# Substitutions in a minibinder against a Balneola PhoU domain-containing protein

The target was a PhoU domain-containing protein from Balneola sp.

Target sequence: MENRLTNKTMLQESKLNKLIASLNKLNHHILVMHNVIDTYVDVLMDLDPNSLEFVTDSYHKESLKYGELQKEIISLISSVETTEKENTIRSIVEYCESLGCFKIASDLEQLRVETKENANLMDQKHSKMINLLLFASSCNADTLKDIYSLADNNYKAYDASGQIDMNGIGIGLNHQV

Starting binder: MLEELLEEYKEIAEEVKDYLKELVAAISGSSSSLSEEERKEAVEGIAAYIEKQQELQKMIFGP

Modelled complex:
């Protein structure tokens, strides 16, 4: 009885140590994604076509690597036998705590929190990238329209809506931050 | 189920690369002739890809 439980715990400990190692890799790669997304945003503001092609290739490559790391971790999570039908890192932490495996549970929970926080920040950076892509796409067409409107409509910025400042539009186009 | 999700993610990733290249060409004034609607569809495709990536994250971390 004791040996059977000990052997099962040792087998799952190997899987859990692999999970911790893979989650560390994912966390590191999320930081790579932070940098790649930030660089994409910076290059979008500069509109340099050669730099845009380079960052596009980098983003695609690193996003595929991120997906492969997610696959590896999801497979490891599924391989851990718990009472849950479908596992998450959090459910595995709770299961480890219920067995008194507090060191592994603590290491997993600390890494889960850190990695989730970095993933949430990546989601925020992705939202900024999407908004900038939409703006930059619209800006090519709307920039020509705005140039014609500025040349023709210096006073029309105060029209019936009365809410658009022509200096604000010009300043906005010069703010590449 | 997981393998199907990951295969879909990889297929969308190749589409996203094409969407981004087309958008970059349009934005930089290169040889792209994307209409305004086609540019919007490309941005929406990139957003859908990121949403799929976030789905996989929820499988790892939970809600």
């Amino acid at each position: 009885m004791e040996n059977r439980l000990t052997n099962k715990t040792m087998l799952q400990e190997s899987k859990l140590n692999k999970l911790i190692a893979s989650l560390n890799k994912l966390n590191h790669h999320i930081l790579v994604m932070h940098n790649v997304i930030d660089t994409y945003v910076d290059v979008l503001m500069d509109l340099d076509p050669n730099s845009l092609e380079f960052v596009t290739d980098s983003y695609h490559k690193e996003s595929l690597k991120y997906g492969e790391l997610q696959k590896e971790i999801i497979s490891l999570i599924s391989s851990v036998e718990t009472t849950e039908k479908e596992n998450t890192i959090r459910s595995i932490v709770e299961y480890c705590e219920s067995l008194g495996c507090f060191k592994i549970a603590s290491d997993l929970e600390q890494l889960r929190v850190e990695t989730k926080e970095n993933a949430n920040l990546m989601d925020q950076k992705h939202s900024k990238m999407i908004n900038l892509l939409l703006f930059a796409s619209s800006c090519n067409a709307d920039t020509l329209k705005d140039i014609y409107s500025l040349a023709d409509n210096n006073y029309k910025a105060y029209d019936a809506s009365g809410q658009i400042d022509m200096n604000g539009i010009g300043i906005g186009l010069n703010h590449q931050v | 189920m997981l393998e199907e999700l990951l295969e879909e993610y990889k297929e969308i990733a190749e589409e996203v690369k094409d969407y981004l290249k087309e958008l970059v060409a349009a934005i930089s004034g290169s040889s792209s002739s994307l209409s305004e609607e086609e540019r919007k569809e490309a941005v929406e495709g990139i957003a859908a890809y990121i949403e799929k990536q976030q789905e996989l994250q929820k499988m790892i971390f939970g809600p």

All structures and binding outcomes here were predicted by computation, and none was measured.

## I27E

Ile27, in the binder's first helix, lay against the target's Leu47, Ala136 and Ser137, and its backbone hydrogen-bonded to Asn140. With I27E built in, the target was predicted to find the binder a far looser partner. The glutamate made no lasting contact, probably because a charged side chain suited this largely nonpolar patch poorly. The starting binder remained the working design.

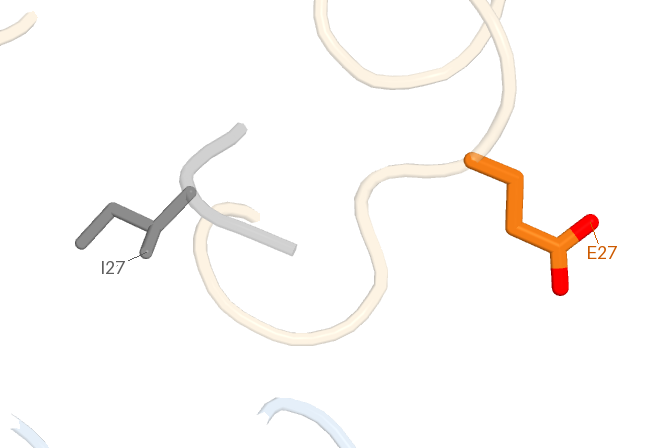
I27E with the old binder laid onto the new pose, the old side chain gray and the new one orange; target residues, blue in these close-ups, are too distant to be drawn here. Dashes in these pictures mark polar contacts in a single prediction; the description keeps to bonds found in a majority of the models.

## L20P

Leu20, also in the first helix, touched the target's Tyr40, Thr56, Tyr59 and Leu133. For predicted binding, L20P was severely detrimental. Proline reached only Thr56, and the binder's Ala13 and Glu14 lost their hydrogen bonds to the target's His60. Proline lacks a backbone NH, so it may have distorted the helix as well as shortening the side chain. It was discarded.

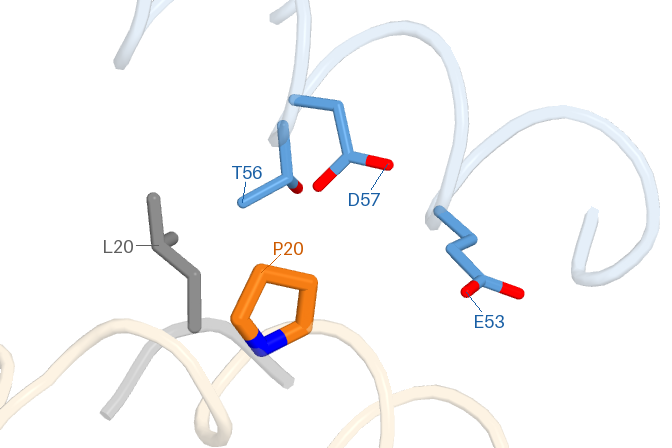
L20P with the old binder laid onto the new pose, beside target residues Glu53, Thr56 and Asp57.

## R39I

Arg39, in the binder's second helix, rested on the target's Ser137 and hydrogen-bonded to its backbone. The R39I mutant was predicted to bind more tightly than the working design. Isoleucine kept the contact without the hydrogen bond, while the binder's Val24 gained a contact with the target's Tyr40. A compact nonpolar group may have fitted here better than a long, flexible, charged one. R39I was carried forward.

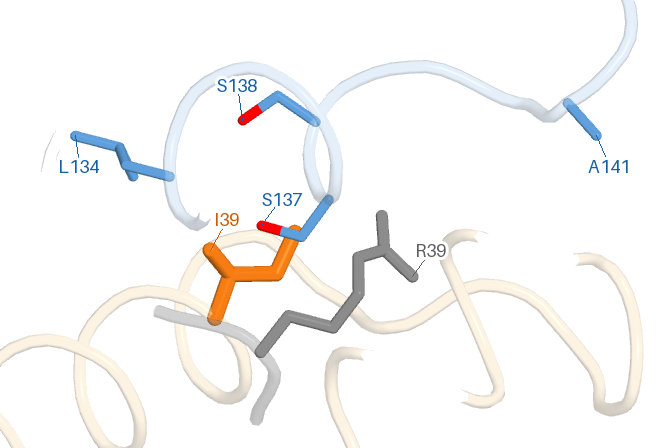
R39I near the target's Leu134, Ser137, Ser138 and Ala141.

## K10E

Lys10, in the first helix, formed a salt bridge with the target's Glu68. Given K10E, the target was expected to find the binder an essentially unchanged partner. The new glutamate sat near the like charge of Glu68 but paired with the target's Lys71, so one salt bridge may have compensated for the other. The working design kept lysine.

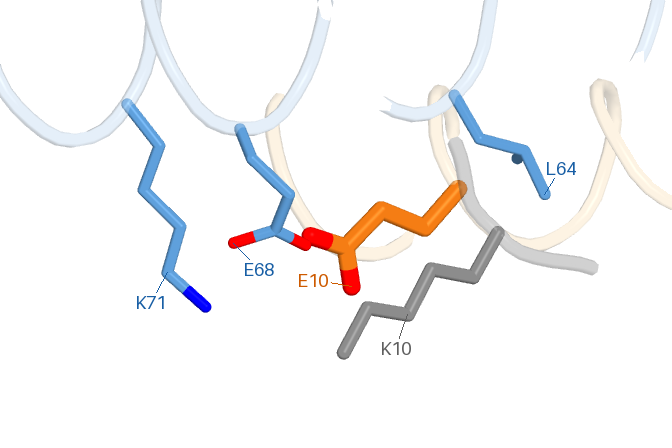
K10E with target residues Leu64, Glu68 and Lys71.

## Y49R

Tyr49, in the second helix, leaned on the target's Ser63 and hydrogen-bonded to it. Y49R was strongly detrimental to modelled binding. Arginine only grazed the target's Tyr59 and Ser63, and the binder's Leu20 lost touch with Tyr59. A flexible, charged chain was probably a poor replacement for the flat aromatic ring, and the mutant was set aside.

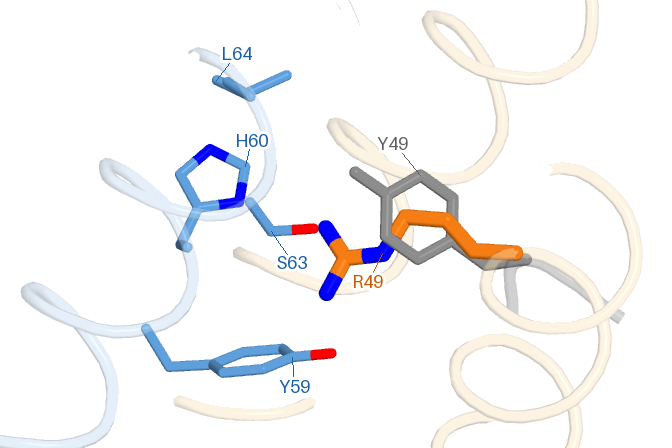
Y49R beside the target's Tyr59, His60, Ser63 and Leu64.

## K17Y

Lys17, in the first helix, lay against the target's His60. The complex with the K17Y mutant was computed to be tighter than that of the working design. Tyrosine spread across the target's Thr56, Asp57 and His60 and hydrogen-bonded to Asp57, which lost its salt bridge with the binder's Lys21. The broader contact apparently outweighed that loss. K17Y joined R39I in the working design.

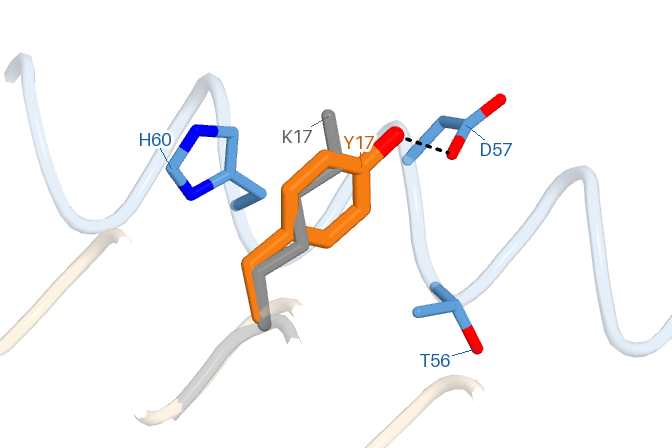
K17Y with the target's Thr56, Asp57 and His60.

## L20I

In the working design, the binder's Leu20 rested against the target's Tyr59. With L20I, the target was predicted to find a much looser partner. Isoleucine touched both Thr56 and Tyr59, but contacts slipped elsewhere, including the binder's Tyr9 with the target's Ser63 and Val24 with Tyr40. Branching next to the backbone may have shifted how the helix sat, although the contacts hardly explained so large a drop. Leucine stayed.

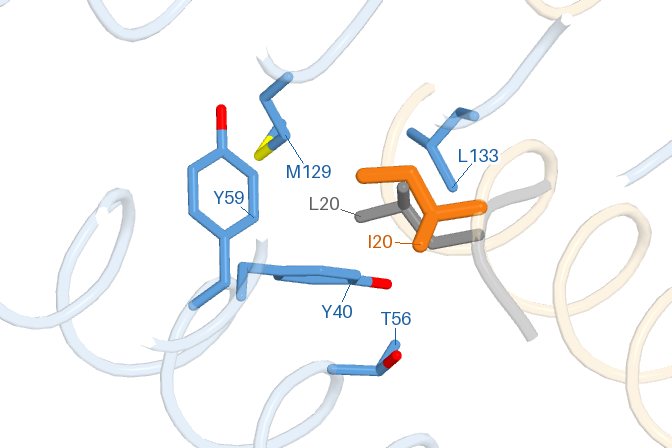
L20I among target residues Tyr40, Thr56, Tyr59, Met129 and Leu133.

## F61H

Phe61, at the end of the binder's second helix, contacted the target's Thr115 and Lys116. For predicted binding, F61H was about neutral. Histidine touched the same residues, suggesting that a smaller, more polar ring could do the same job. It was not adopted.

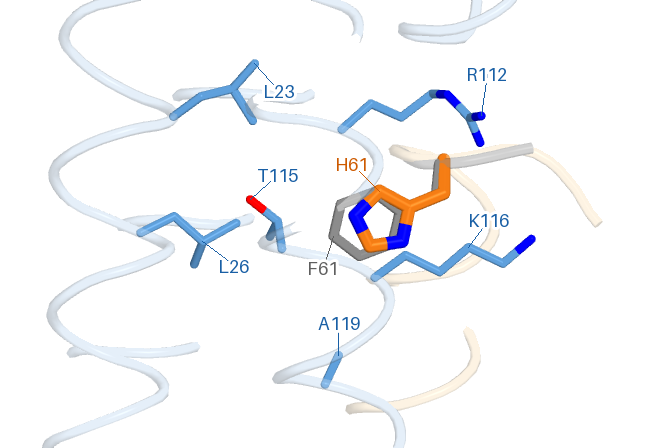
F61H near the target's Leu23, Leu26, Arg112, Thr115, Lys116 and Ala119.

## Y17A

The binder's Tyr17 covered the target's Thr56, Asp57 and His60, with a hydrogen bond to Asp57. The Y17A mutant was predicted to bind less tightly than the working design. Alanine reached only His60, and the binder's Glu14 lost its hydrogen bond to that residue. Together with K17Y, this suggested that tyrosine's reach toward Thr56 and Asp57 mattered. Tyrosine was retained.

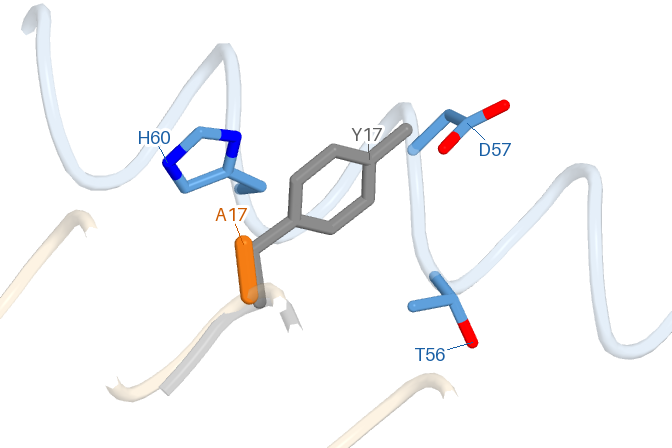
Y17A beside target residues Thr56, Asp57 and His60.

## L6I

Leu6, early in the first helix, lay along the target's Lys71. Once L6I was introduced, the target was expected to hold the binder about as well as before. Isoleucine preserved the contact, so this site seemed less particular about side-chain shape than position 20. The working design did not change.

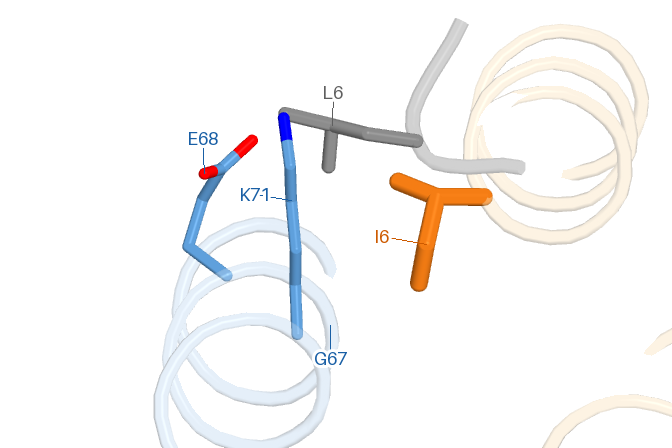
L6I with the target's Gly67, Glu68 and Lys71.

## I39L

The binder's Ile39 sat against the target's Ser137. I39L was detrimental to computed binding. Leucine only brushed Ser137, and the binder's Val24 lost its contact with the target's Tyr40. Since the two side chains are isomers, isoleucine's advantage probably came from its shape and not just its nonpolar character. Isoleucine stayed.

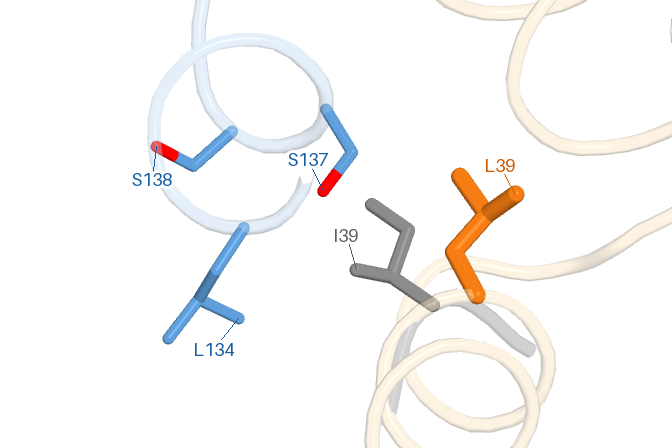
I39L next to the target's Leu134, Ser137 and Ser138.

## A13V

Ala13, in the first helix, made only glancing contact with the target's His60 and Leu64. The A13V mutant was predicted to bind about as tightly as the working design. Valine settled against the target's Ser63 and Leu64, but the binder's Phe-sized neighbour on the second helix, Tyr49, lost its packing with Ser63, and Gln53 and Leu56 also lost contacts. Gains and losses may have cancelled, and alanine was kept.

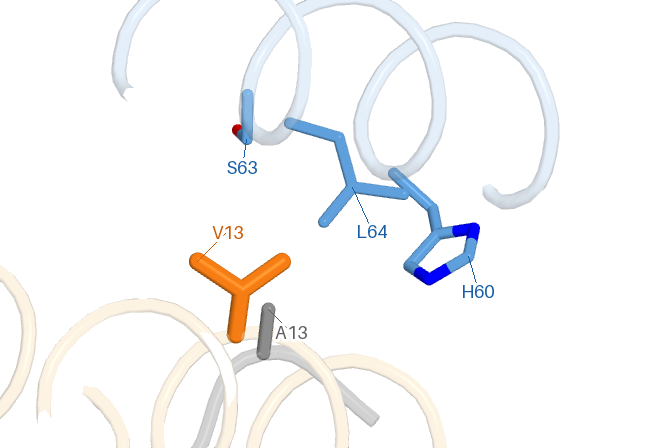
A13V with target residues His60, Ser63 and Leu64.

## Q53E

Gln53, in the second helix, lay against the target's Tyr66 and made a backbone hydrogen bond to Gln70. With Q53E in place, the target was predicted to find the binder a looser partner. Glutamate still touched Tyr66 and hydrogen-bonded to it, but brought a negative charge close to the target's Asp123. That repulsion was a plausible cause, along with the loss of hydrogen bonds from the binder's Tyr9, Glu14 and Tyr49. The substitution was dropped.

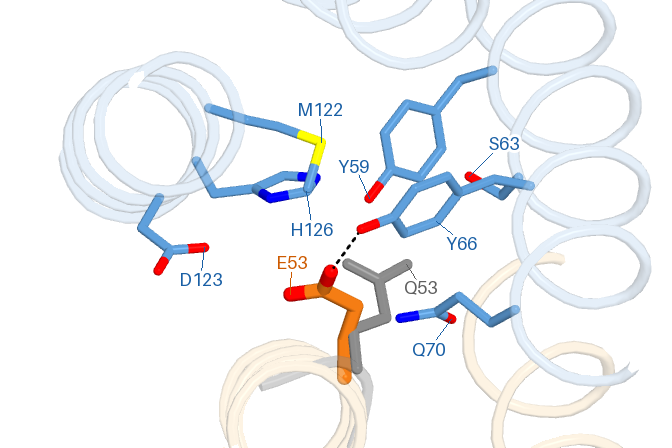
Q53E among the target's Tyr59, Ser63, Tyr66, Gln70, Met122, Asp123 and His126.

## K10L

The binder's Lys10 was by now only lightly in contact with the target's Glu68. For modelled binding, K10L was roughly neutral. Leucine reached the target's Gly67, while the binder's Tyr9 lost its contact there. With lysine, glutamate and leucine all faring alike, charge at this position seemed to matter little. Lysine remained.

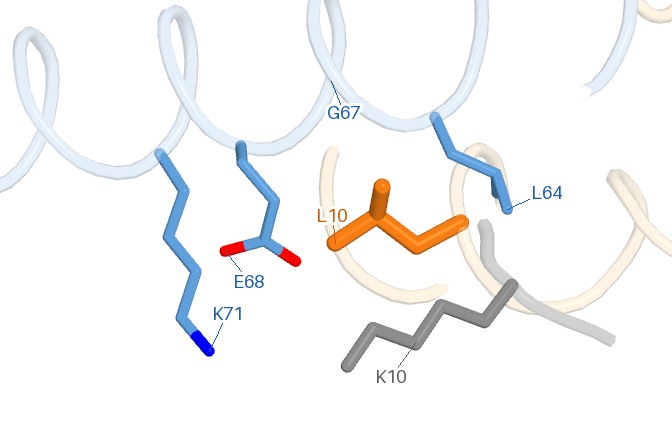
K10L near target residues Leu64, Gly67, Glu68 and Lys71.

## L20E

The binder's Leu20 still rested on the target's Tyr59. The L20E complex was computed to be less tight than that of the working design. Glutamate kept the Tyr59 contact, but the binder's Tyr9 lost its hydrogen bond to the backbone of the target's Ser63. A charge was probably unwelcome in these largely nonpolar surroundings. The penalty was smaller than for proline or isoleucine, perhaps because glutamate, like leucine, sits comfortably in a helix. Leucine was kept.

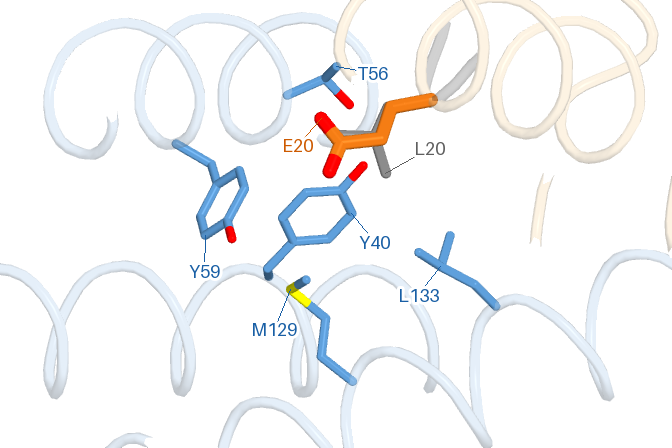
L20E with the target's Tyr40, Thr56, Tyr59, Met129 and Leu133.

## Y49F

The binder's Tyr49 touched the target's Tyr59 and Ser63 and hydrogen-bonded to Ser63. With Y49F, the target was predicted to find a tighter partner. Phenylalanine stayed against Ser63 without the hydrogen bond, and the first helix gained contacts: the binder's Leu6, Tyr9 and Lys10 met the target's Gly67, Ser63 and Leu64, respectively. Removing the hydroxyl may have let that helix settle closer. Read alongside Y49R, this suggested that the ring was the useful part. Y49F entered the working design.

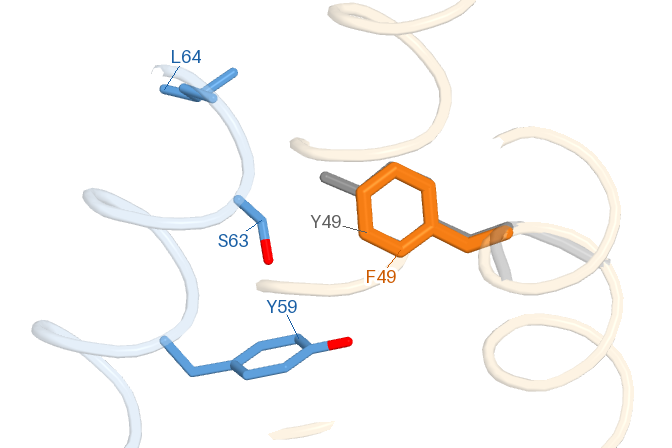
Y49F beside target residues Tyr59, Ser63 and Leu64.

## I60Y

Ile60, late in the second helix, nestled among the target's Gln70, Ile73, Ile74, Ile77 and Ile89, with a backbone-to-backbone hydrogen bond to Ile89. I60Y was about neutral for predicted binding. Tyrosine kept most of this, exchanged Ile77 for the target's Leu26 and added a hydrogen bond to Gln70. The pocket seemed to accept a larger residue without rewarding it, and isoleucine stayed.

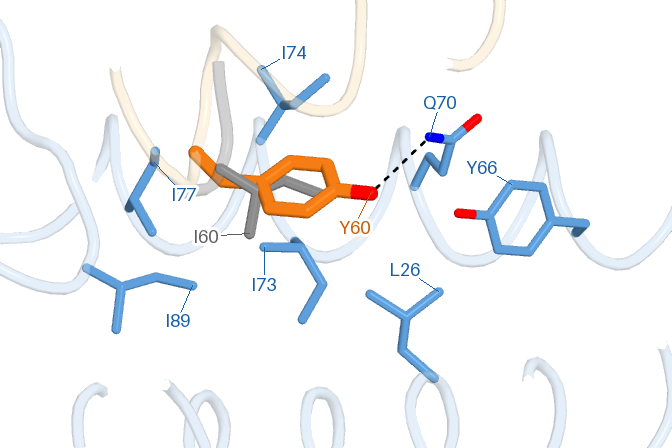
I60Y among the target's Leu26, Tyr66, Gln70, Ile73, Ile74, Ile77 and Ile89.

## What this target wants from a binder

The best design was K17Y+R39I+Y49F. It had a confidently modelled interface and was predicted to bind far better than the starting binder.

Final binder: MLEELLEEYKEIAEEVYDYLKELVAAISGSSSSLSEEEIKEAVEGIAAFIEKQQELQKMIFGP

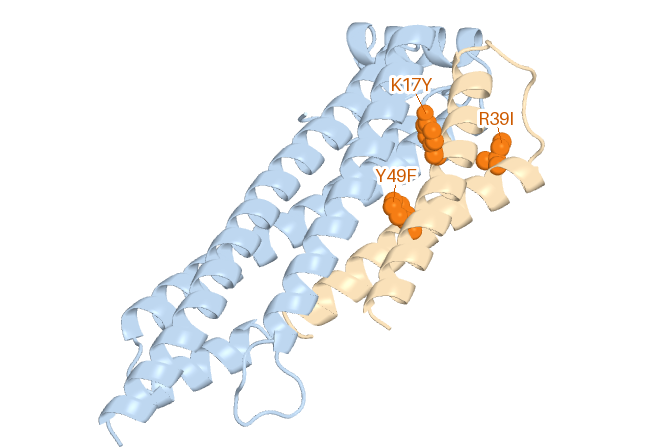
The whole final complex, with the target pale blue, the binder pale orange and the side chains that differ from the start as orange spheres.

On the binder's first helix, the predictions favored tyrosine at position 17, spanning the target's Thr56, Asp57 and His60, leucine at 20 against Tyr59, and nonpolar isoleucine at 27 beside Ala136 and Ser137. On the second helix, they favored isoleucine at 39 against the target's Ser137, phenylalanine at 49 against Ser63, and uncharged glutamine at 53 by Tyr66.

Binder position 60 filled an isoleucine-rich pocket on the target, where isoleucine and tyrosine were predicted to serve about equally. Positions 6, 10, 13 and 61 also tolerated the substitutions tried.

The predictions argued against glutamate at binder positions 20, 27 and 53, arginine at 39 and 49, proline at 20, and trimming position 17 to alanine. They also warned against treating leucine and isoleucine as interchangeable at 20 and 39. Overall, they favored close-fitting, uncharged side chains at the sensitive positions, even at the cost of a hydrogen bond or salt bridge.